# Fitting a minibinder to a Sphingomonas STAS/SEC14 domain protein

The target is a STAS/SEC14 domain-containing protein from Sphingomonas, and the sequence used here may represent just one domain of it.

Target sequence: MYDVSFDHDAQLLAIRWHRIFTPDEVVAYTRDVMRQFLAAHFRPGYRLMIDMSACGPQAQETLAALAQHMGPFPKASRIAIVAISAVLRGQVRRVMTQSYMRLFDDAAAARGWVVE

The site combines helical surface with neighbouring loops. The starting design, a 94-residue minibinder, meets it mainly with side chains from four β-strands.

Starting binder sequence: SNKLKMYILKLQVKNNPEEDEKLILKKLKEFLKENGIELSEEDIKKIVEAAKEAIKELVEEDAEEVLMGVDDGDAAIKVDKKGILFIVIFIEEN

This is the structural model for those sequences.
Amino acid sequence: MYDVSFDHDAQLLAIRWHRIFTPDEVVAYTRDVMRQFLAAHFRPGYRLMIDMSACGPQAQETLAALAQHMGPFPKASRIAIVAISAVLRGQVRRVMTQSYMRLFDDAAAARGWVVE
Amino acid sequence: SNKLKMYILKLQVKNNPEEDEKLILKKLKEFLKENGIELSEEDIKKIVEAAKEAIKELVEEDAEEVLMGVDDGDAAIKVDKKGILFIVIFIEEN
Repeated sequence: MYDVSFDHDAQLLAIRWHRIFTPDEVVAYTRDVMRQFLAAHFRPGYRLMIDMSACGPQAQETLAALAQHMGPFPKASRIAIVAISAVLRGQVRRVMTQSYMRLFDDAAAARGWVVE
Repeated sequence: SNKLKMYILKLQVKNNPEEDEKLILKKLKEFLKENGIELSEEDIKKIVEAAKEAIKELVEEDAEEVLMGVDDGDAAIKVDKKGILFIVIFIEEN
């Protein structure tokens, strides 16, 4: 469903979504990422990359919930989100207003920017 | 049923664990009642103690934020220098 990796050298939390989440999967995903974050001992100022390139447009309510579930996590210094669909990028912009977030349609470009 | 639910309580604290304890306990109990969440007194105590420990670490380490897990991540605490405290609780509901 998704892959999570912690790159301590780059201070990067990288998450790849392989498909769209159901509402129940969003909660299970959040719990799993929280558990891994706690185990990884990442600090505030880490870099966050979410690769949604395998995903089409989502329900707006699902994206809003995912954005709200980020609140309990320590703040990232940069957030890169990869979305191939222009519609999906528009959806993300409506729920994520952080000045340190950027949208990309290319994973290599996103990774290059987020780790700077 | 085995549906997993996530509950998030957000409150303002003073970043003083002994002064904050009463407010945290009060707000947590109110939150649990408002949402129909049943936790044992032992679990409530663990969450409040984790919140106190997170605030203590924040102050002692001069940290920007502290994240602290409870019961292998069934609950978690995040607090920052501004005194914004989150309590996250994952509950399986029938």

On the target, a helix presents the nonpolar V27, M34, F37 and L38 among the charged D24, R31 and R35. Nearby, G71 through K75 offer proline rings and exposed backbone groups.

Each candidate is made from, and compared with, the best design so far, called the parent. Edits always refer to the binder. All structures and binding effects described here are computed, and only experiments could confirm them.

## D74->H

Binder D74, on strand 3, forms a salt bridge with target R35. With histidine in its place, computed binding goes down. H74 only grazes target R31, and binder F90 loses contact with target T30. The missing charge pair may contribute, though that need not be the whole explanation. The parent stays.

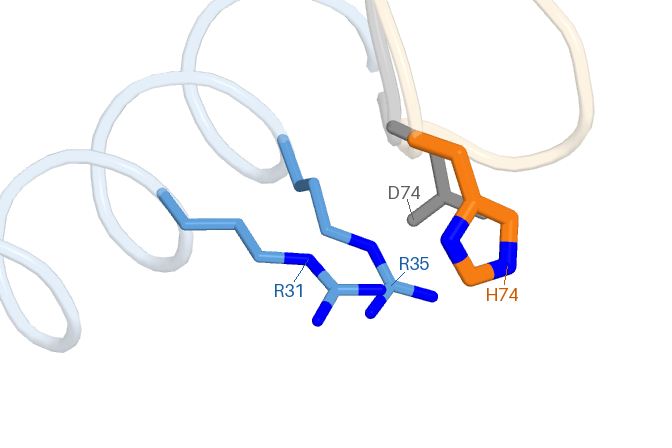
D74->H is shown near target R31 and R35, with the old side chain gray, the new one orange and target residues blue. These views use one predicted model apiece and draw its polar contacts as dashes; the text goes by what most predictions agree on, which may be fewer bonds.

## G69->W + K78->Y

Binder G69, on strand 2, just reaches target L38. K78, on strand 3, hydrogen-bonds to the backbone of target G71 and F73 and lies against P72, F73 and P74. The candidate is a far poorer predicted binder and is dropped. It cannot be placed reliably on the target. Crowding by tryptophan and loss of the lysine's hydrogen bonds are both plausible causes.

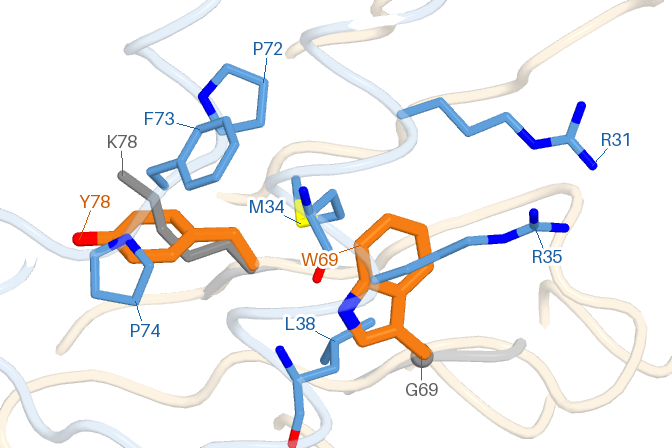
K78->Y + G69->W is laid onto the parent's pose, with target R31, M34, R35, L38 and P72 through P74.

## K3->R

On strand 1, binder K3 rests against target D24 and forms a salt bridge with it. Arginine leaves computed binding essentially unchanged, so lysine is kept. R3 retains the positive charge but makes only glancing contact with D24, which suggests that a close ion pair here is dispensable.

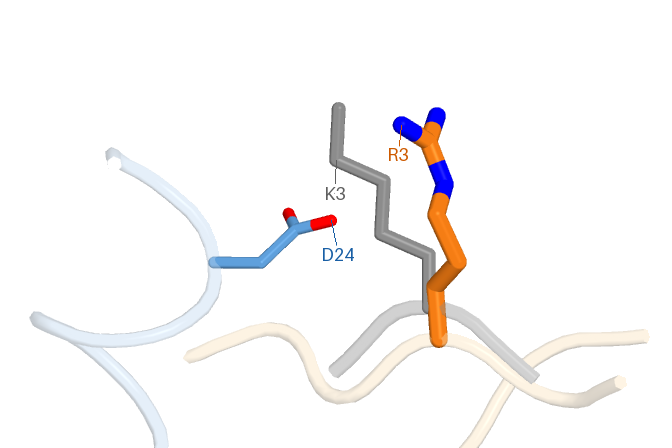
K3->R is shown beside target D24.

## E65->L

Binder E65, on strand 2, touches target P44 and P74 and hydrogen-bonds to the backbone of K75. This edit is expected to reduce affinity and is not retained. L65 contacts target M34, L38 and P74, while binder L67 loses target F37 and P74. Leucine cannot accept a hydrogen bond, and even a new salt bridge from binder E64 to target R43 apparently fails to compensate.

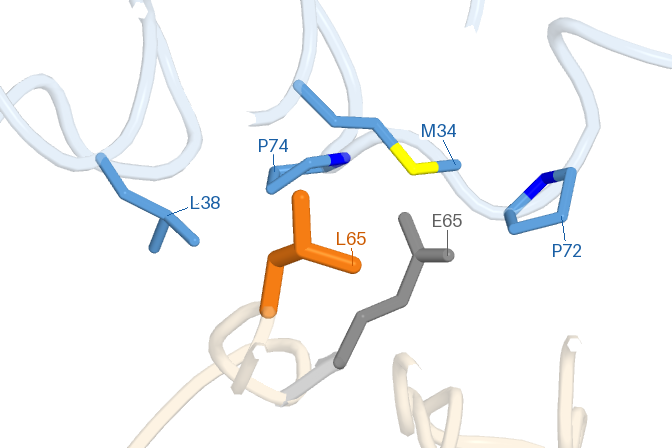
E65->L is shown with target M34, L38, P72 and P74, the parent laid onto the new pose.

## M6->R + E65->R

Binder M6, on strand 1, lies against target T30 and H69, while E65 holds the target's K75 backbone. The double edit is expected to make a much weaker binder and is discarded. The model finds no dependable arrangement for the complex. Added positive charge may suit this arginine-bearing site badly, but the two effects cannot be separated.

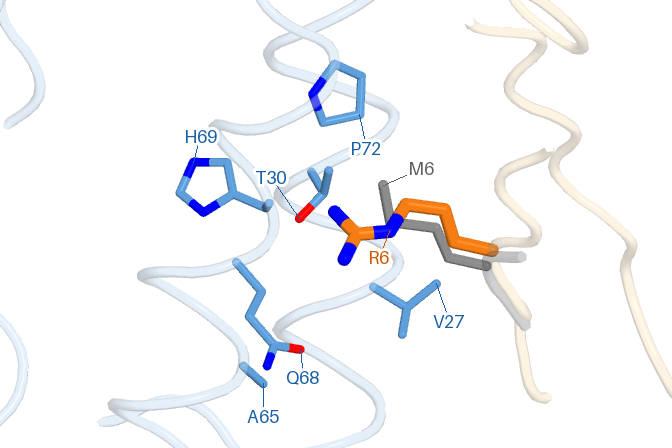
M6->R is shown among target V27, T30, A65, Q68, H69 and P72.

## D74->Q

A neutral amide replaces the binder carboxylate that pairs with target R35. Predicted affinity holds about level, and the parent remains. Q74 hydrogen-bonds to target R31 and R35, which may make up for the salt bridge. A negative charge does not seem to be required here.

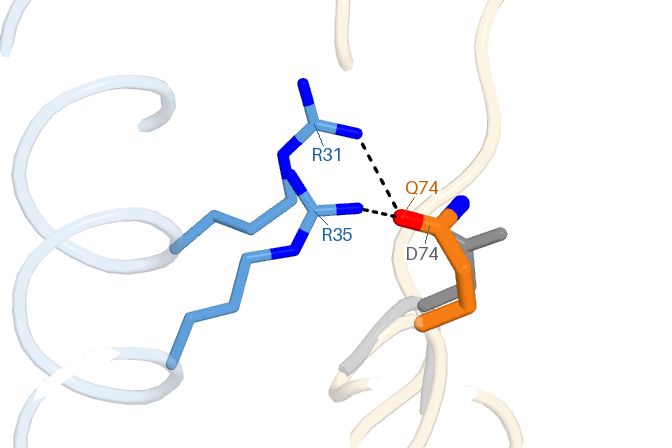
D74->Q is shown with target R31 and R35.

## L4->Y + K5->F

Both edits fall on strand 1, where binder L4 contacts target V27 and R31, and K5 skims V27. The candidate is neither a better nor a poorer predicted binder and is set aside. Y4 leans on R31 and hydrogen-bonds to it, while F5 remains peripheral. Position 4 and binder F90 both lose V27, so a polar gain may be offsetting a nonpolar loss.

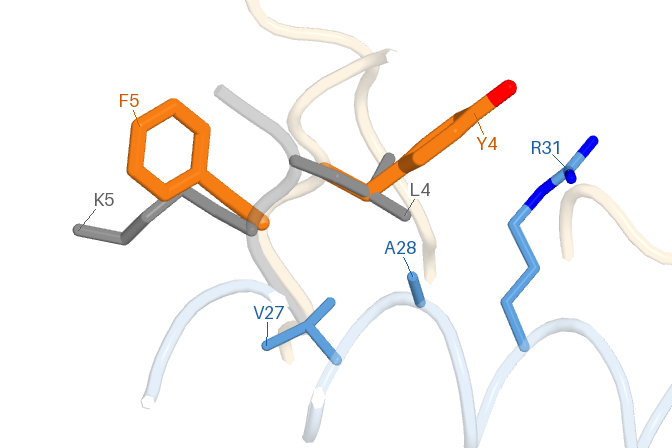
L4->Y + K5->F is shown with target V27, A28 and R31.

## D72->E

Binder D72 sits in a loop and hydrogen-bonds through its backbone to target R35. Lengthening the side chain has little effect on computed binding, and aspartate stays. E72 makes the same bond, as is reasonable for a main-chain interaction. Binder L4 also reaches target A28, with no evident benefit.

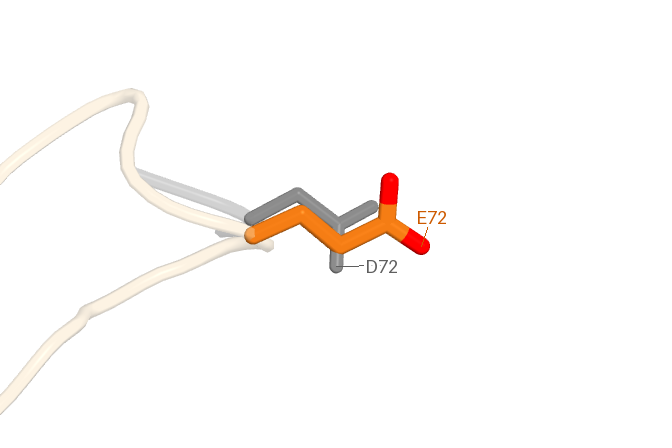
D72->E is shown with no target residue close enough to be drawn.

## M6->G + I8->M

These neighbours share a face of strand 1, with binder M6 against target T30 and H69 and I8 against P72. The pair is expected to reduce affinity and is left behind. M8 keeps the proline contact, but G6 only brushes target V27. Removing the side chain at position 6 is the likelier cause, since glycine leaves space unfilled and favors strands poorly, though neither edit is tested alone.

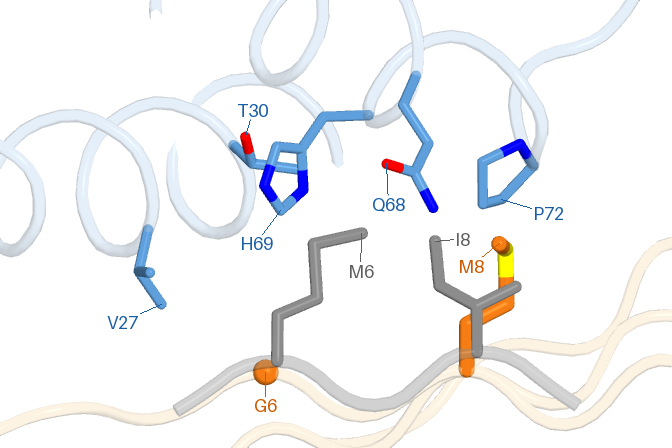
I8->M + M6->G is shown with target V27, T30, Q68, H69 and P72.

## K3->N + F90->Y

Binder K3 pairs with target D24, and F90, on strand 4, covers target V27, T30 and R31. Computed binding goes down, so the parent stands. N3 has no lasting contact, Y90 keeps only R31, and binder M6 loses T30. The added hydroxyl may fit poorly in this largely nonpolar spot, but the loss of charge at position 3 could also matter.

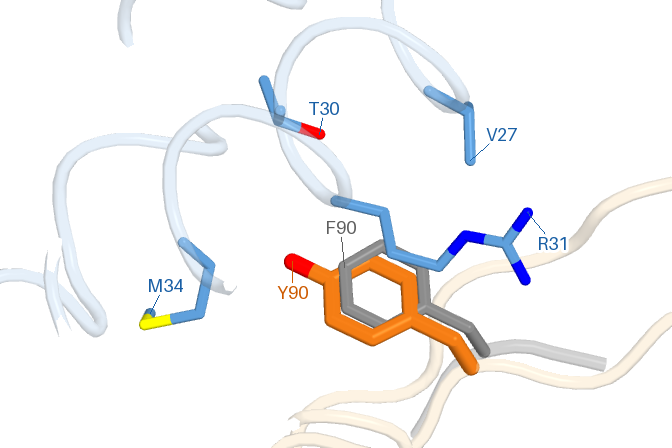
F90->Y is shown with target V27, T30, R31 and M34.

## L67->K + D74->N

Binder L67, on strand 2, nestles among target M34, F37, L38 and P74, while D74 pairs with R35. This candidate is a much poorer predicted binder and goes no further. No trustworthy model of the complex emerges. Since another amide is tolerated at position 74, suspicion falls on the lysine, which would put a charge into a hydrophobic patch.

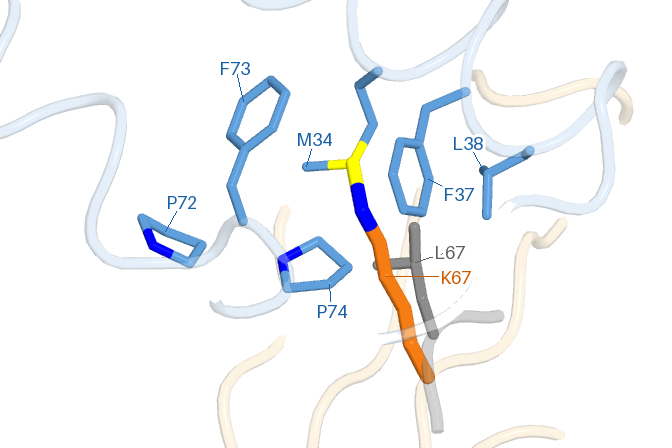
L67->K is shown with target M34, F37, L38 and P72 through P74.

## A76->Y

Binder A76, on strand 3, touches only target M34. Tyrosine is expected to enhance affinity greatly, and this candidate becomes the parent. Y76 spans target M34 and P72. Binder L4 gains target A28 and L67 gains P44, although E65 and K78 both give up target P74. The ring probably fills space that a methyl group leaves open, and methionine and proline are both good partners for an aromatic face.

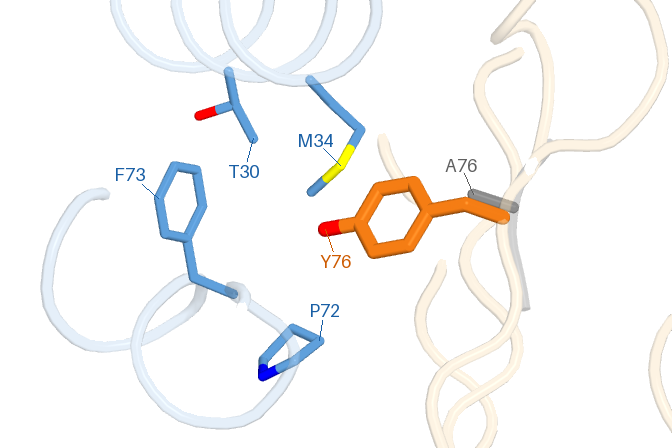
A76->Y is shown with target T30, M34, P72 and F73.

## M6->I + D74->H

In the parent that now carries Y76, binder M6 still meets target T30 and H69, and D74 still pairs with R35. With both replaced, computed binding falls steeply, and the edits are discarded. The binder shifts: I6 scarcely reaches target R31, H74 lies against L38, and binder L4 leaves target V27, A28 and R31 for M34 and L38. Branched isoleucine may lack methionine's reach, but histidine at 74 was already unfavorable by itself in the starting design.

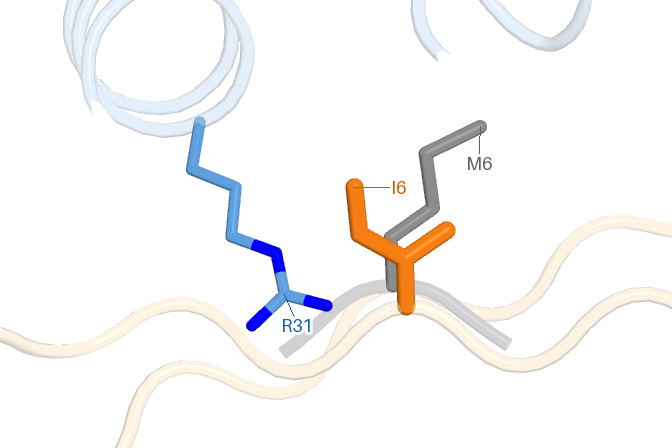
M6->I is shown near target R31, with the parent laid onto the new pose.

## D74->F

An aromatic ring takes the place of the binder aspartate paired with target R35. The candidate is expected to bind about as well as the parent, which is kept. F74 makes only slight contact with target R31, and binder L4 loses A28. The salt bridge thus appears expendable in this parent, and the contacts do not explain why histidine fared worse earlier.

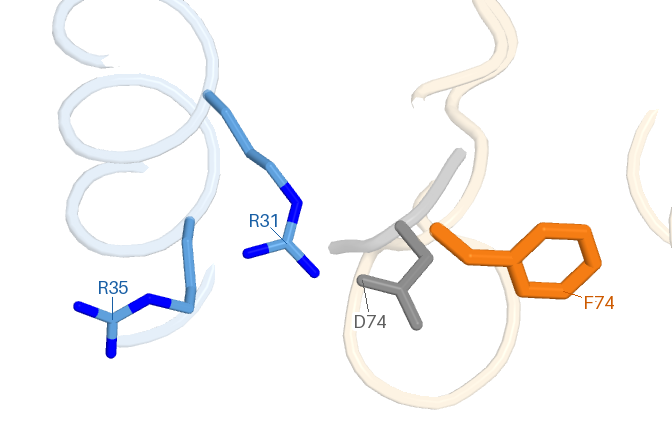
D74->F is shown with target R31 and R35.

## L4->Y

Binder L4 now contacts target V27, A28 and R31. Tyrosine, introduced alone, is expected to reduce affinity sharply and is not adopted. Y4 hydrogen-bonds to R31 and keeps A28 but loses V27. Farther away, binder L67 loses target M34 and P44, and F86 loses G71. The larger ring may disturb the fit across the sheet. Its earlier tolerance came with F5 and without Y76, so its effect seems to depend on context.

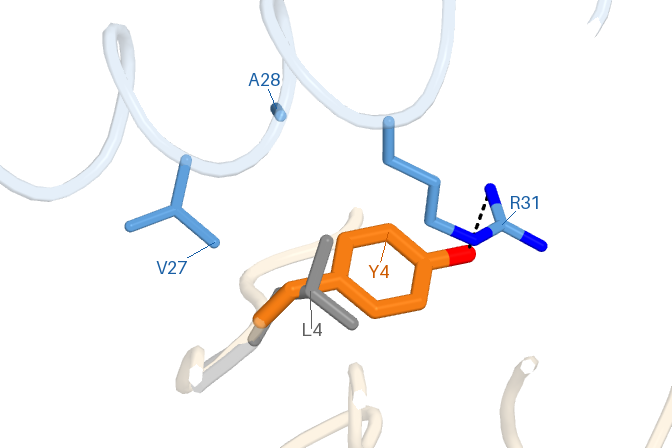
L4->Y is shown with target V27, A28 and R31.

## K33->E + L67->F

Binder K33, on helix 1, makes no persistent contact with the target, whereas L67 sits among target M34, F37, L38, P44 and P74. The candidate is a better predicted binder and becomes the parent, carrying both edits alongside Y76. F67 meets the same residues, and E33 remains off the interface. Binder F90 gains target M34 and E65 gains contact with K75, while D72 and D74 lose their bonds to R35. Fuller packing by phenylalanine is the likely reason, although the charge reversal could help indirectly.

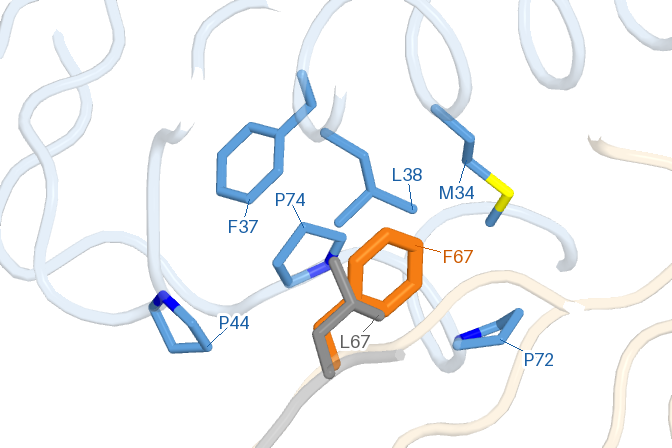
L67->F is shown with target M34, F37, L38, P44, P72 and P74.

## K78->Y

Binder K78 hydrogen-bonds to the backbone of target G71 and F73 and rests against P72 and F73. With tyrosine as the sole edit, computed binding goes down sharply, so lysine stays. Y78 keeps P72 and hydrogen-bonds to target K75, but the original backbone bonds disappear, and binder I8 and F86 lose target Q68 and G71, respectively. Lysine's ammonium group can probably serve neighbouring carbonyls in a way that a hydroxyl on a rigid ring cannot.

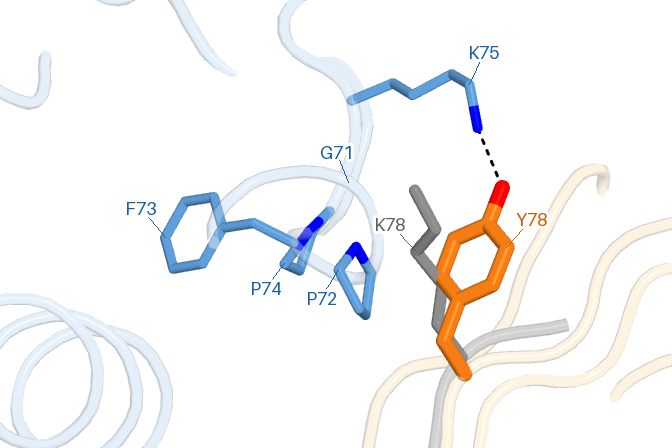
K78->Y is shown with target G71 through K75.

## E65->D

Binder E65 contacts target P44 and K75 and hydrogen-bonds to the K75 backbone. Shortening it by one methylene is expected to give a far weaker binder, and the parent is retained. D65 lies against target L38 instead. Binder F67 loses target F37, and the salt bridge from binder E57 to target R43 breaks. The charge is the same, so reach is probably what matters. Leucine here also lost the backbone bond.

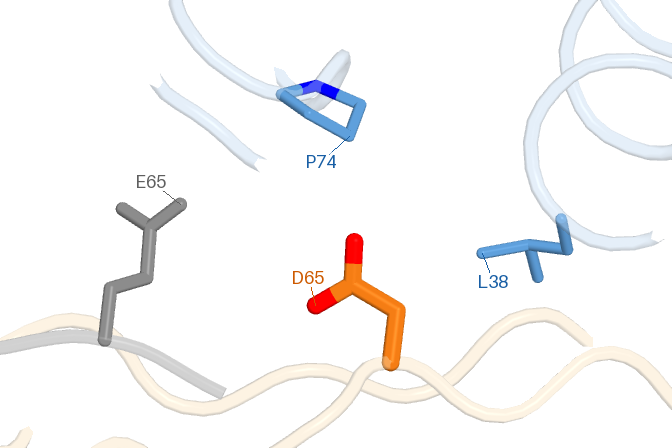
E65->D is shown with target L38 and P74, the parent laid onto the new pose.

## I8->L + D74->E

Binder I8 touches target Q68 and P72, while D74 has no regular partner in this parent. Predicted affinity scarcely moves, and neither edit is kept. L8 retains P72 but not Q68, and E74 stays unengaged. Both positions seem to tolerate conservative changes.

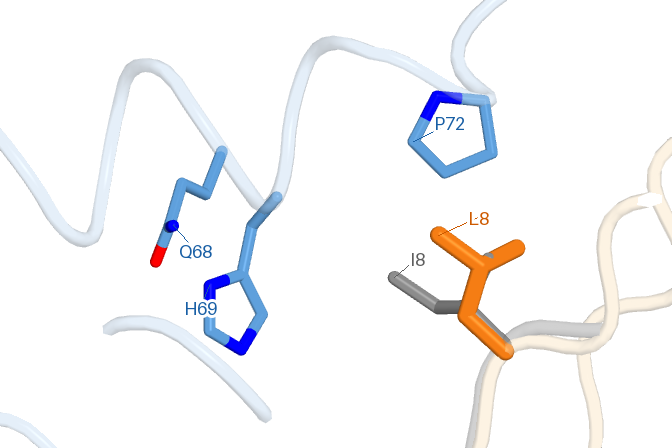
I8->L is shown with target Q68, H69 and P72.

## The final design

The best design carries K33->E + L67->F + A76->Y and is a far better predicted binder than the start.

Final binder sequence: SNKLKMYILKLQVKNNPEEDEKLILKKLKEFLEENGIELSEEDIKKIVEAAKEAIKELVEEDAEEVFMGVDDGDAYIKVDKKGILFIVIFIEEN

Its interface is modelled with confidence. In this model, binder Y76 lies against target M34 and L38 and hydrogen-bonds to the R35 backbone. At the rim, salt bridges join binder E57 and E61 to target R43, binder E92 to R31, and binder K3 to D24.

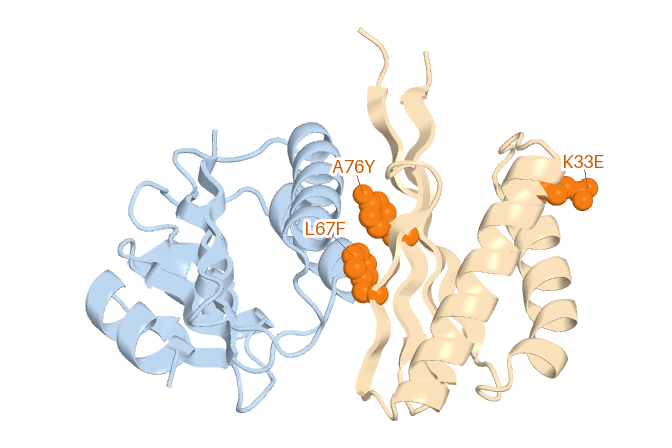
The final complex is shown with the target pale blue, the binder pale orange and side chains that differ from the start as orange spheres.

## What this target wants from a binder

The predictions favor an aromatic core over the hydrophobic patch around target M34. Tyrosine at binder position 76 has the clearest support. Phenylalanine at 67 also appears to suit the patch, though it was tested only together with E33.

Beside that core, the models prefer polar side chains that reach the target's loop backbone: glutamate at binder position 65 for K75, and lysine at 78 for G71 and F73. Nonpolar residues complete the modelled interface, with binder L4, M6 and F90 around target V27, T30 and R31, and binder I8, F86 and V88 over target P72.

The predictions argue against shortening E65 or making it nonpolar, and against tyrosine at 78 or, once Y76 is present, at 4. Paired edits also advise caution about positive charge at 6, 65 or 67, bulk at 69, and replacing M6 or F90. Binder positions 3, 72 and 74 allow some variation, although histidine at 74 is disfavored. Overall, the predictions favor filling the nonpolar centre and preserving the bonds to the target's loop backbone over keeping any one salt bridge at the edge.